# Antibody edits against a Natronococcus output domain protein

The target is the halobacterial output domain-containing protein from Natronococcus.

Target sequence: MTETSLPDRNEPPGSTSESELTTEIVYAVARVSDTDPTALPPLYDVIDTDALNALVGCSRSTLDSITFRYYGYTVTVTADGDVTVASTT

Starting antibody Fv, with VH and VL each numbered sequentially: VH: EVQLVESGAEVKKPGSSVKVSCKASGYTFTSGRIHWVRQAPGQGLEWMGGITPIYEFPYYAQKFQGRVTITADESTSTAYMELSSLRSEDTAVYYCARSKRGNRAKLDVWGQGTTVTVSS VL: QSALTQPASVSGSLGQSVTISCTGTSSDVEGLKGVSWYQQHPGKAPNLMIYETNRASGVSNRFSGSKSGNTASLTISGLQAEDEADYYCSSRARRLNIVFGGGTKLTVL

Computed backbone of the complex, before any changes:
């Protein structure tokens, strides 16, 4: 059984089930919320991370962005993979 | 004017490490990403990895995972790339380059390049 | 082998047009997203010429980019001596990666 955790910022990412995109989202919300990334709820409890990675990782040109709520923040991920985190509005 | 200025040339022995700096100016350092691209003599461009400084999040090409560490220091607007366990085939010019948010793959500003020579 | 294939060299005479191709050969670059073209003169850093189909600031309209399927193309019309350089395509890839093609040496005859 593989234990999944957030990679260290100075360590290569490479967990079997996590992607660079999924990890960046958790780090982005952790930074904005001033919270340890390991203390955040798992992203997969909030959104289907496989579907998210497939939509952004698939190089289809018609997707503009995906927006969802995570840990009280609004997270936007563009088709280019840019992550933006905003306070609740 | 947006600029990226890299540290000076390095001569290294096999098995050692090198750390190249890339100082950004003329834009808000946390508004974009910094990438590292190398070019061996007579060869093409090879992307090594990058960092999103606002989130301090590095990401790497698989070939370099385990040997490269990319960091950023917002207070000095400087990114760093450290390559360990150097071999002769790591002899190359190492470039840093910037992309803006929203255009991750558009490397619109490049450093002048840092020559790293690995020899016995 | 690179996930992006470019011809090793192309040539053309002054005033003519040449086209440099860049073809995605793996699922990593499926659909060729964020294709960019860079010009590199000897001893210099690469210089962004085209992102997708848009010219970078200050780039002559003799340079144009296009894409069809898994192939992107850079066309240089009205060749001039200073166009002699190496040209690289790049594309975004999975896992926030960027890949470069192997490069094309353009010779102006």
């Amino acid at each position: 059984m593989t234990e999944t955790s957030l990679p260290d910022r100075n360590e290569p990412p490479g967990s079997t089930s996590e992607s660079e995109l999924t990890t960046e989202i958790v780090y982005a919300v952790a930074r904005v919320s001033d919270t340890d990334p390991t203390a955040l709820p798992p992203l997969y409890d909030v959104i289907d991370t496989d579907a998210l990675n497939a939509l952004v990782g698939c190089s289809r040109s018609t997707l503009d962005s995906i927006t969802f709520r995570y840990y009280g923040y609004t997270v936007t991920v563009t088709a280019d993979g840019d992550v933006t985190v905003a306070s609740t509005t | 004017e947006v600029q990226l200025v890299e540290s000076g040339a390095e001569v290294k022995k096999p098995g050692s490490s090198v750390k190249v700096s890339c100082k950004a100016s003329g834009y808000t350092f946390t508004s974009g990403r910094i990438h590292w691209v190398r070019q061996a003599p007579g060869q093409g461009l090879e992307w090594m990895g990058g960092i999103t400084p606002i989130y301090e999040f590095p990401y790497y090409a698989q070939k370099f995972q385990g040997r490269v560490t990319i960091t950023a220091d917002e207070s000095t607007s400087t990114a760093y790339m450290e390559l360990s366990s150097l071999r002769s085939e790591d002899t190359a010019v190492y470039y840093c380059a910037r992309s803006k948010r929203g255009n991750r793959a558009k490397l619109d500003v490049w450093g002048q390049g840092t020559t790293v020579t690995v020899s016995s | 082998q690179s996930a992006l294939t470019q011809p090793a060299s192309v040539s053309g005479s002054l005033g003519q047009s040449v086209t440099i191709s860049c073809t995605g050969t793996s699922s990593d670059v499926e659909g060729l997203k964020g294709v960019s073209w860079y010009q590199q003169h000897p001893g210099k850093a690469p210089n962004l010429m085209i992102y997708e189909t848009n010219r970078a600031s200050g780039v002559s309209n003799r340079f144009s980019g296009s894409k069809s399927g898994n192939t992107a193309s850079l066309t240089i019309s009205g060749l001039q001596a200073e166009d002699e350089a190496d040209y690289y395509c790049s594309s975004r890839a999975r896992r926030l990666n960027i890949v470069f093609g192997g490069g094309t040496k353009l010779t102006v005859l």

All structures and binding effects here are computed predictions that await experimental confirmation.

## Design 1

Is binding gained or reduced with VH Tyr55 to Trp and VH Arg101 to Tyr?

Result: Gained, by prediction. In CDR-H2, Trp55 keeps tyrosine's contact with target Ala28 and its hydrogen bond to the Val83 backbone, while trading packing against Val83 for Glu24, Val32 and Val85. The larger ring plausibly covers more of this mostly nonpolar patch. In CDR-H3, Tyr101 rests against target Asp82, giving up hydrogen bonds to Val83 and Thr84. Neither edit can be credited alone, and both enter the parent sequence, the running best on which each new design is built.

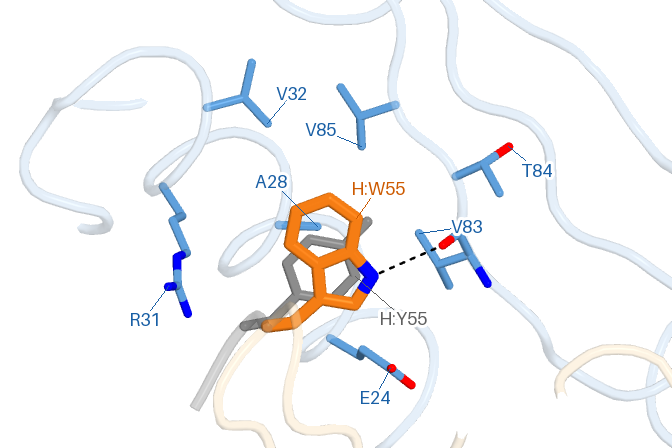
VH Tyr55 to Trp near target Glu24, Ala28, Val32, Val83 and Val85, with the old side chain gray, the new one orange and target residues blue. The close-ups each come from a single predicted structure, whose polar contacts are dashed; the description keeps to bonds found in a majority of the models.

## Design 2

Statement: VH Arg33 to Asn, VH Phe57 to Asn and VL Lys33 to His would together impair recognition of the target. True?

Result: True; predicted recognition is severely impaired, and the antibody cannot be placed reliably. In the parent sequence, VH Arg33 forms a salt bridge with target Asp82, VH Phe57 lies against target Arg9, Glu20, Thr23 and Glu24, and VL Lys33 touches target Ser59. Losing any of these could contribute.

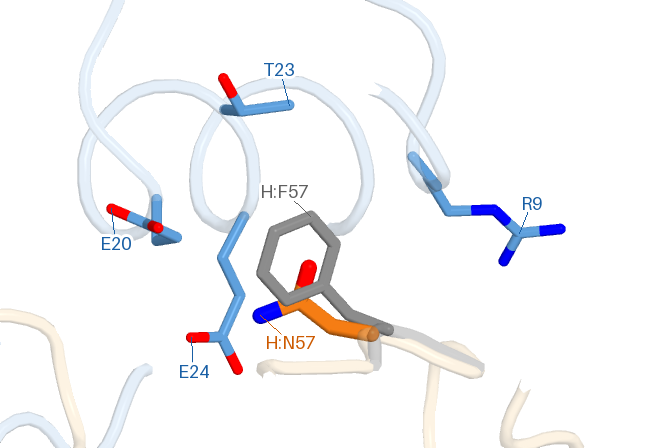
VH Phe57 to Asn, overlaid on the parent pose beside target Arg9, Glu20, Thr23 and Glu24.

## Design 3

Which label fits VH Gly102 to Leu with VL Arg92 to His: beneficial, detrimental, or neutral?

Result: Strongly detrimental in the model, with no dependable bound structure. The backbone of Gly102 in CDR-H3 bonds to target Asp82, where leucine may be too bulky. Arg92 in CDR-L3 pairs with target Asp80, which a shorter, mostly neutral histidine is less able to do.

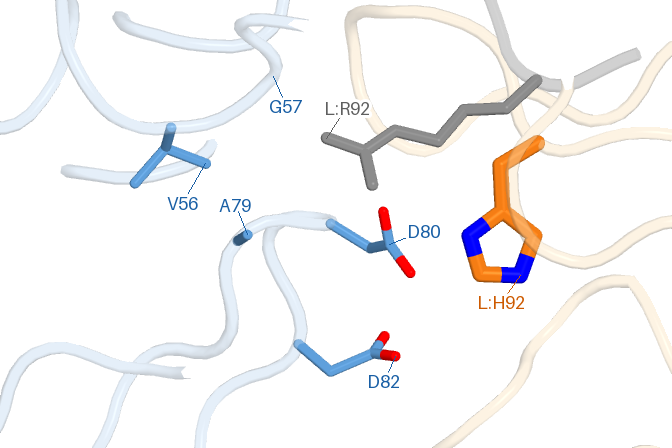
VL Arg92 to His near target Val56, Ala79 and Asp80.

## Design 4

Is VL Leu96 to Tyr something I'd regret ordering, binding-wise?

Result: Probably; predicted binding gets worse. Leu96 in CDR-L3 only grazes the target, whereas tyrosine meets target Glu20, Leu21 and Gly81 and hydrogen-bonds to Glu24. However, VH Thr52, VH Arg104 and VL Arg95 lose bonds to target Glu24, Asp80 and Glu20, respectively. In these surroundings, the ring seems to disturb more than it adds.

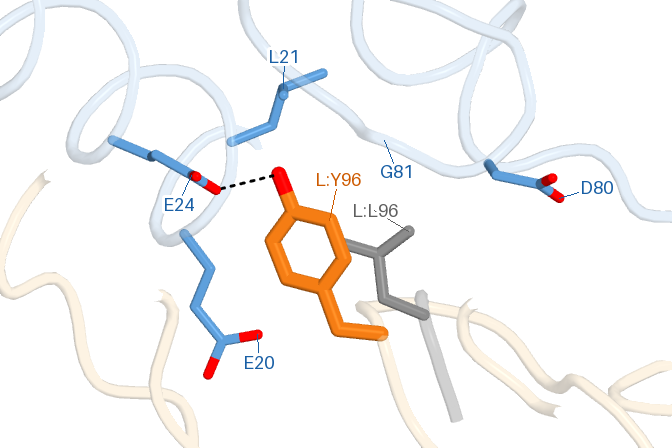
VL Leu96 to Tyr near target Glu20, Leu21, Glu24 and Gly81.

## Design 5

Is binding gained or reduced with VH Phe57 to Glu?

Result: Predicted binding is sharply reduced, and no convincing complex emerges. The CDR-H2 ring that lies along target Glu20, Thr23 and Glu24 becomes a negative charge beside two others. Although acidic, this helical surface appears to favor a nonpolar ring at this spot.

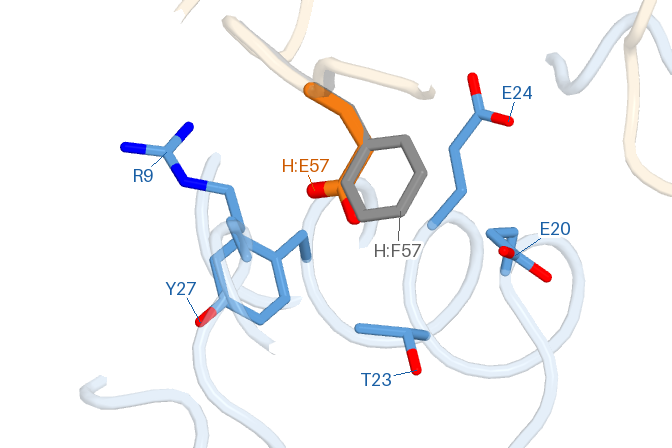
VH Phe57 to Glu, overlaid on the parent pose beside target Glu20, Thr23 and Glu24.

## Design 6

Statement: VH Trp55 to Tyr with VH Phe57 to Tyr would impair recognition. True?

Result: True; recognition is expected to suffer greatly. One edit removes the broad ring that reaches target Val32 and Val85, and the other adds a hydroxyl to the ring against the target helix. The modelled complex is too uncertain to show new contacts.

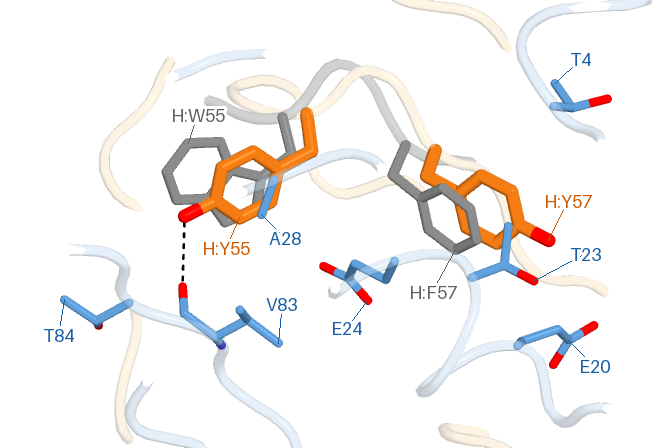
VH Trp55 to Tyr and VH Phe57 to Tyr near target Glu20, Glu24, Ala28 and Val83.

## Design 7

Is VH Phe57 to Tyr with VL Glu30 to Asn beneficial, detrimental, or neutral?

Result: Highly detrimental by prediction, again without a trustworthy pose. Glu30 in CDR-L1 bonds to target Ser59 through its backbone, which asparagine could also supply. That casts suspicion on the hydroxyl at VH position 57, though the pairing leaves the cause open.

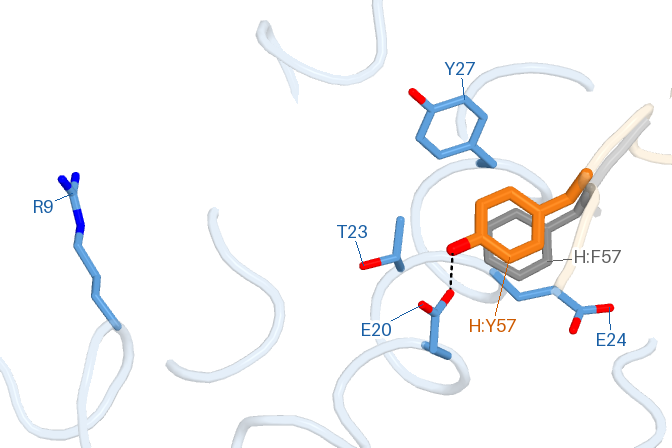
VH Phe57 to Tyr near target Arg9, Glu20, Thr23 and Glu24.

## Design 8

Would I regret ordering VL Asn97 to His?

Result: No, it improves predicted binding and joins the parent sequence. Asn97 in CDR-L3 has no stable target contact, while histidine hydrogen-bonds to target Glu20, perhaps thanks to its longer reach. VH Tyr59 also engages target Glu20 and Glu24, and VH Trp55 reaches target Arg31, although VH Arg33 loses its bond to target Gly81.

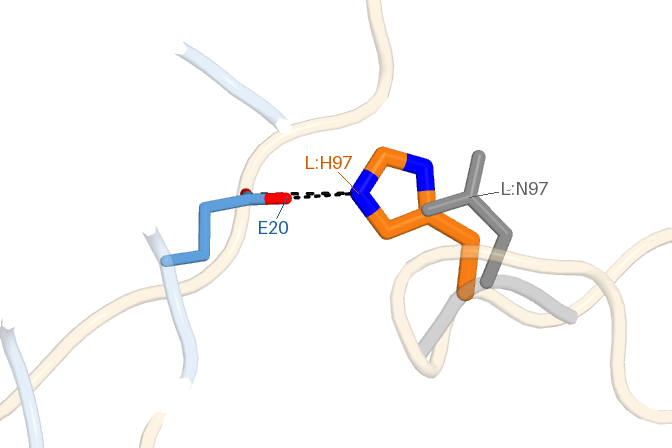
VL Asn97 to His beside target Glu20.

## Design 9

Is binding gained or reduced with VL Val35 to Ile and VL Leu96 to Tyr?

Result: Greatly reduced, the model predicts. Tyr96 adds contacts with target Glu20 and Glu24, but the antibody shifts and VH Tyr59 loses those same partners, so the tyrosines may compete. Neither side chain at position 35 in CDR-L1 steadily touches the target, so contacts do not explain its role.

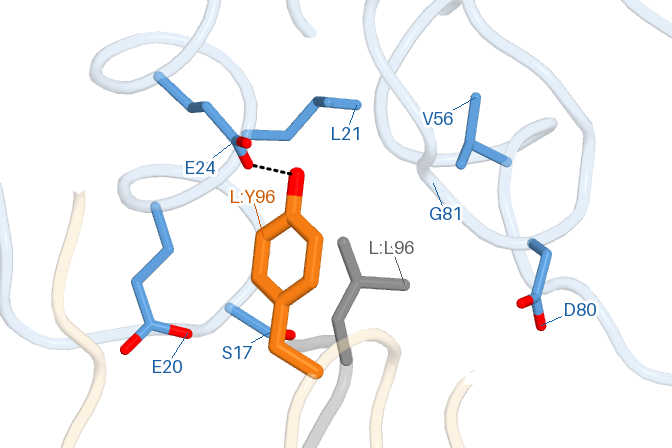
VL Leu96 to Tyr among target Glu20, Leu21, Glu24 and Gly81.

## Design 10

Statement: VL Arg95 to Leu would impair recognition. True?

Result: True; modelled recognition is impaired. This CDR-L3 position trades target Ser17 for Asn53, and VH Tyr59 lets go of target Glu24. Other contacts are gained, including a salt bridge from VH Arg104 to target Asp80, so the contacts offer no clear explanation.

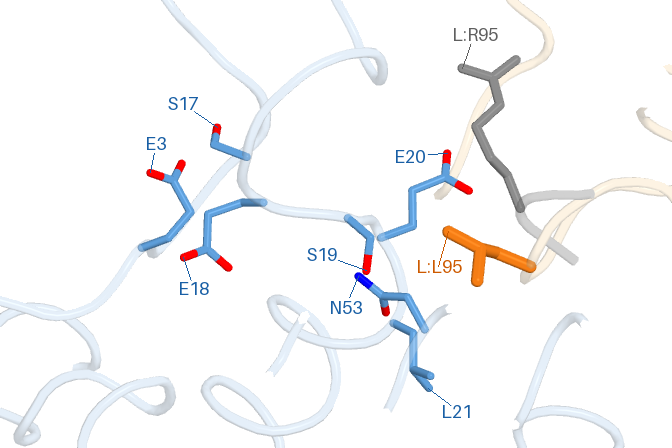
VL Arg95 to Leu near target Ser17, Glu20 and Asn53.

## Design 11

Which label fits the combination of VL Lys33 to Ala, VL Arg95 to Leu and VL Leu96 to Tyr: beneficial, detrimental, or neutral?

Result: Beneficial by prediction, and all three edits enter the parent sequence. Leu95 now nestles against target Leu21, Val56 and Gly81. Tyr96 covers target Glu20, Leu21 and Glu24, hydrogen-bonding to the last and taking over contacts from VH Tyr59. Ala33 in CDR-L1 loses lysine's bond to target Cys58 and only brushes Ser59.

Leu95 and Tyr96 each fare worse alone. They may fit best as a pair, or trimming Lys33 may let them settle.

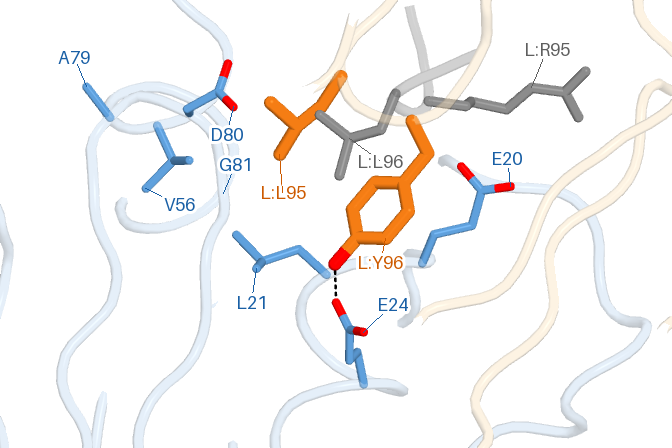
VL Arg95 to Leu and VL Leu96 to Tyr near target Glu20, Leu21, Glu24, Val56 and Gly81, with the old binder overlaid on the new pose.

## Design 12

Is VH Phe57 to Tyr with VH Gly102 to Pro something I'd regret ordering?

Result: Probably; computed binding gets much worse. Tyr57 keeps the ring's packing, reaches target Tyr27 and bonds to the Glu20 backbone. Pro102, which has no backbone NH, loses the bond to target Asp82. That loss may matter, but Tyr57 also appears in poor designs without proline.

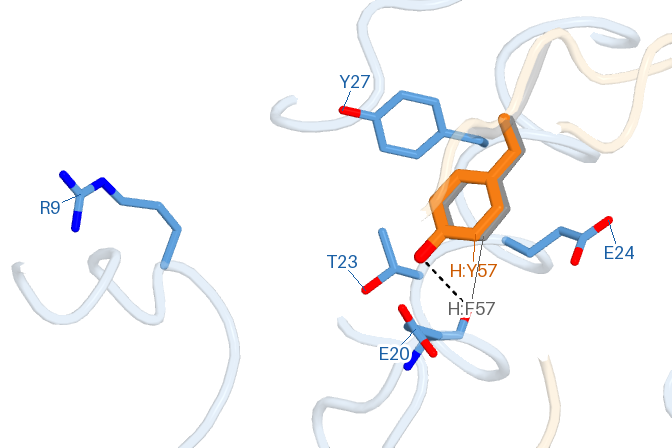
VH Phe57 to Tyr near target Glu20, Thr23, Glu24 and Tyr27.

## Design 13

Is binding gained or reduced with VL Glu30 to Leu and VL Tyr96 to Val?

Result: Neither; predicted binding is about unchanged, and the parent sequence stays. Leu30 preserves the backbone bond to target Ser59. Val96 touches target Ser17 and Leu21 but releases Glu20 and Glu24. VH Tyr59 picks up both, which may offset this and other losses, including the salt bridge from VL Arg92 to target Asp80.

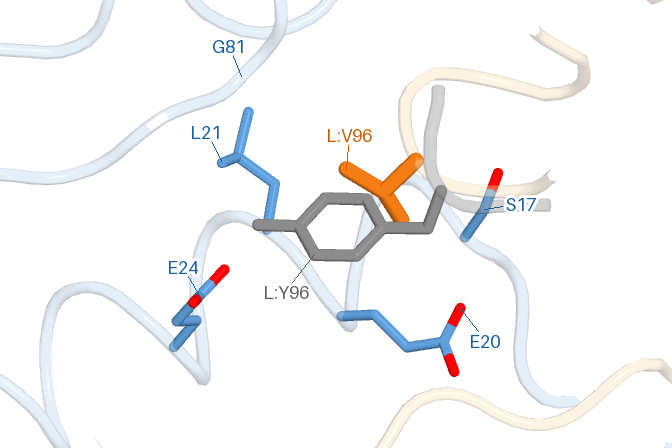
VL Tyr96 to Val near target Ser17, Glu20, Leu21 and Glu24.

## Design 14

Statement: VH Thr52 to Arg with VH Arg104 to Lys would impair recognition. True?

Result: True; a large loss is predicted. Arg52 in CDR-H2 gains a salt bridge to target Glu24 and a bond to the Val83 backbone, but loses threonine's packing. Lys104 in CDR-H3 keeps only part of arginine's hydrogen bonding to target Asp80 and none to Gly81. Fit may matter more here than positive charge alone.

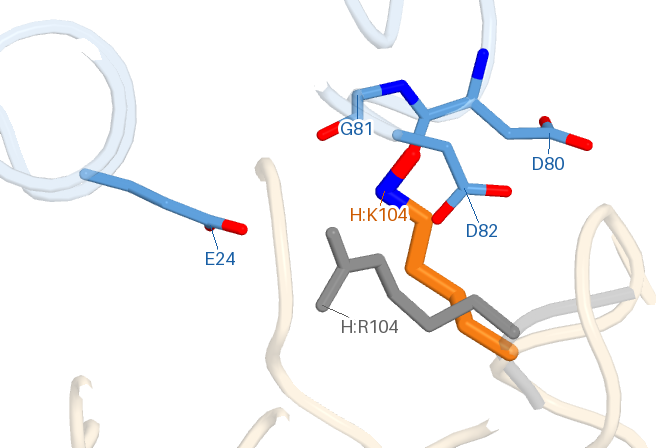
VH Arg104 to Lys near target Asp80, Gly81 and Asp82.

## Design 15

Is VL Tyr96 to Ile beneficial, detrimental, or neutral?

Result: Detrimental to predicted binding. Isoleucine retains target Glu20 but loses Leu21 and Glu24, and the antibody moves. Unlike in the valine design, VH Tyr59 does not step in at target Glu24, which may explain the difference.

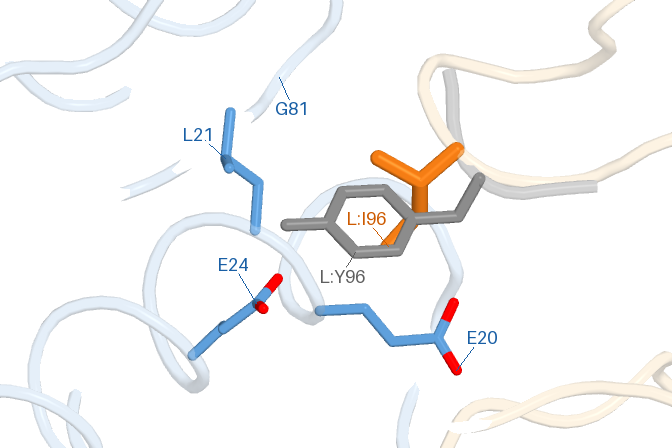
VL Tyr96 to Ile near target Glu20, Leu21 and Glu24.

## Design 16

Would I regret ordering VL Leu95 to Val?

Result: Probably; expected binding is far worse. Valine still touches target Val56 but misses Leu21 and Gly81, and VH Thr52 loses its bond to target Glu24. Leucine's extra length seems necessary to span this patch.

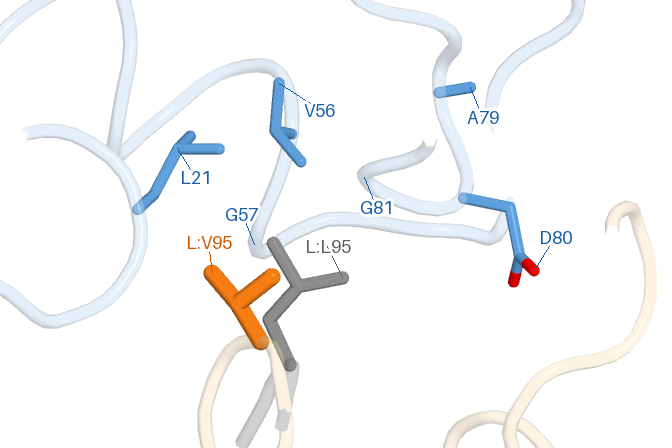
VL Leu95 to Val near target Leu21, Val56 and Gly81.

## Design 17

Is binding gained or reduced with VH Thr52 to Leu, VH Asn103 to His and VL Arg92 to Glu?

Result: Heavily reduced by prediction, with no reliable placement. Leu52 lacks the hydroxyl that bonds to target Glu24, and Glu92 reverses the charge that pairs with target Asp80, inviting repulsion. Asn103 in CDR-H3 only skims that aspartate, but the three effects cannot be separated.

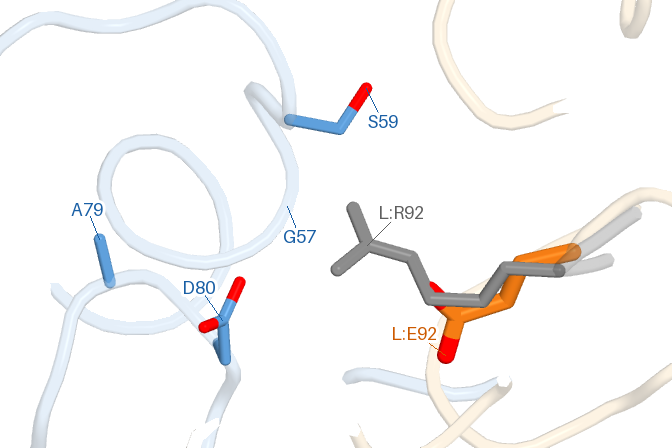
VL Arg92 to Glu near target Gly57, Ser59, Ala79 and Asp80.

## What the predictions favor

Design 11 is the best overall, with predicted binding far better than the start. It carries VH Trp55 and Tyr101, and VL Ala33, Leu95, Tyr96 and His97.

Final sequence: VH: EVQLVESGAEVKKPGSSVKVSCKASGYTFTSGRIHWVRQAPGQGLEWMGGITPIWEFPYYAQKFQGRVTITADESTSTAYMELSSLRSEDTAVYYCARSKYGNRAKLDVWGQGTTVTVSS VL: QSALTQPASVSGSLGQSVTISCTGTSSDVEGLAGVSWYQQHPGKAPNLMIYETNRASGVSNRFSGSKSGNTASLTISGLQAEDEADYYCSSRARLYHIVFGGGTKLTVL

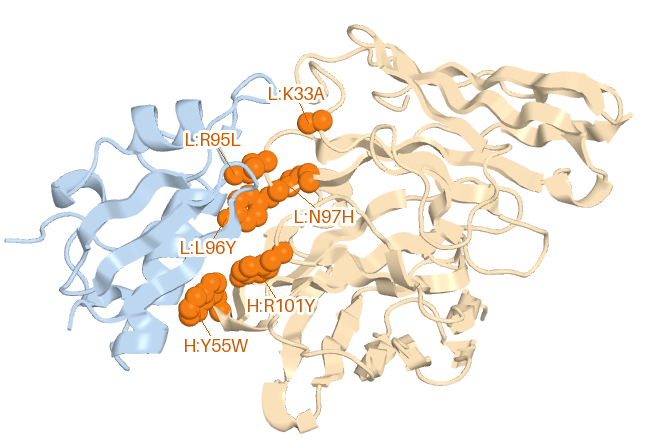
The final complex, with the target pale blue, the binder pale orange and side chains that differ from the start as orange spheres.

Along the target's helical face, the predictions favor a large aromatic at VH 55 and phenylalanine at VH 57. Hydrogen-bonding side chains at VH 52 and VL 97 suit target Glu24 and Glu20, while VH Glu56 and Glu74 pair with target Arg31. VL Leu95 and Tyr96 cover the area around target Leu21, but bring a gain only when introduced together with VL Ala33.

Around target Asp80 to Asp82, the favored design keeps arginines at VH 33, VH 104 and VL 92, tyrosine at VH 101 and glycine at VH 102, though the evidence comes from combined edits.

The predictions argue against polar replacements for VH Phe57, shortening VL Leu95 and placing acids beside the target's acidic patches. They also caution against judging an edit by its own new contacts, since its neighbors may lose theirs.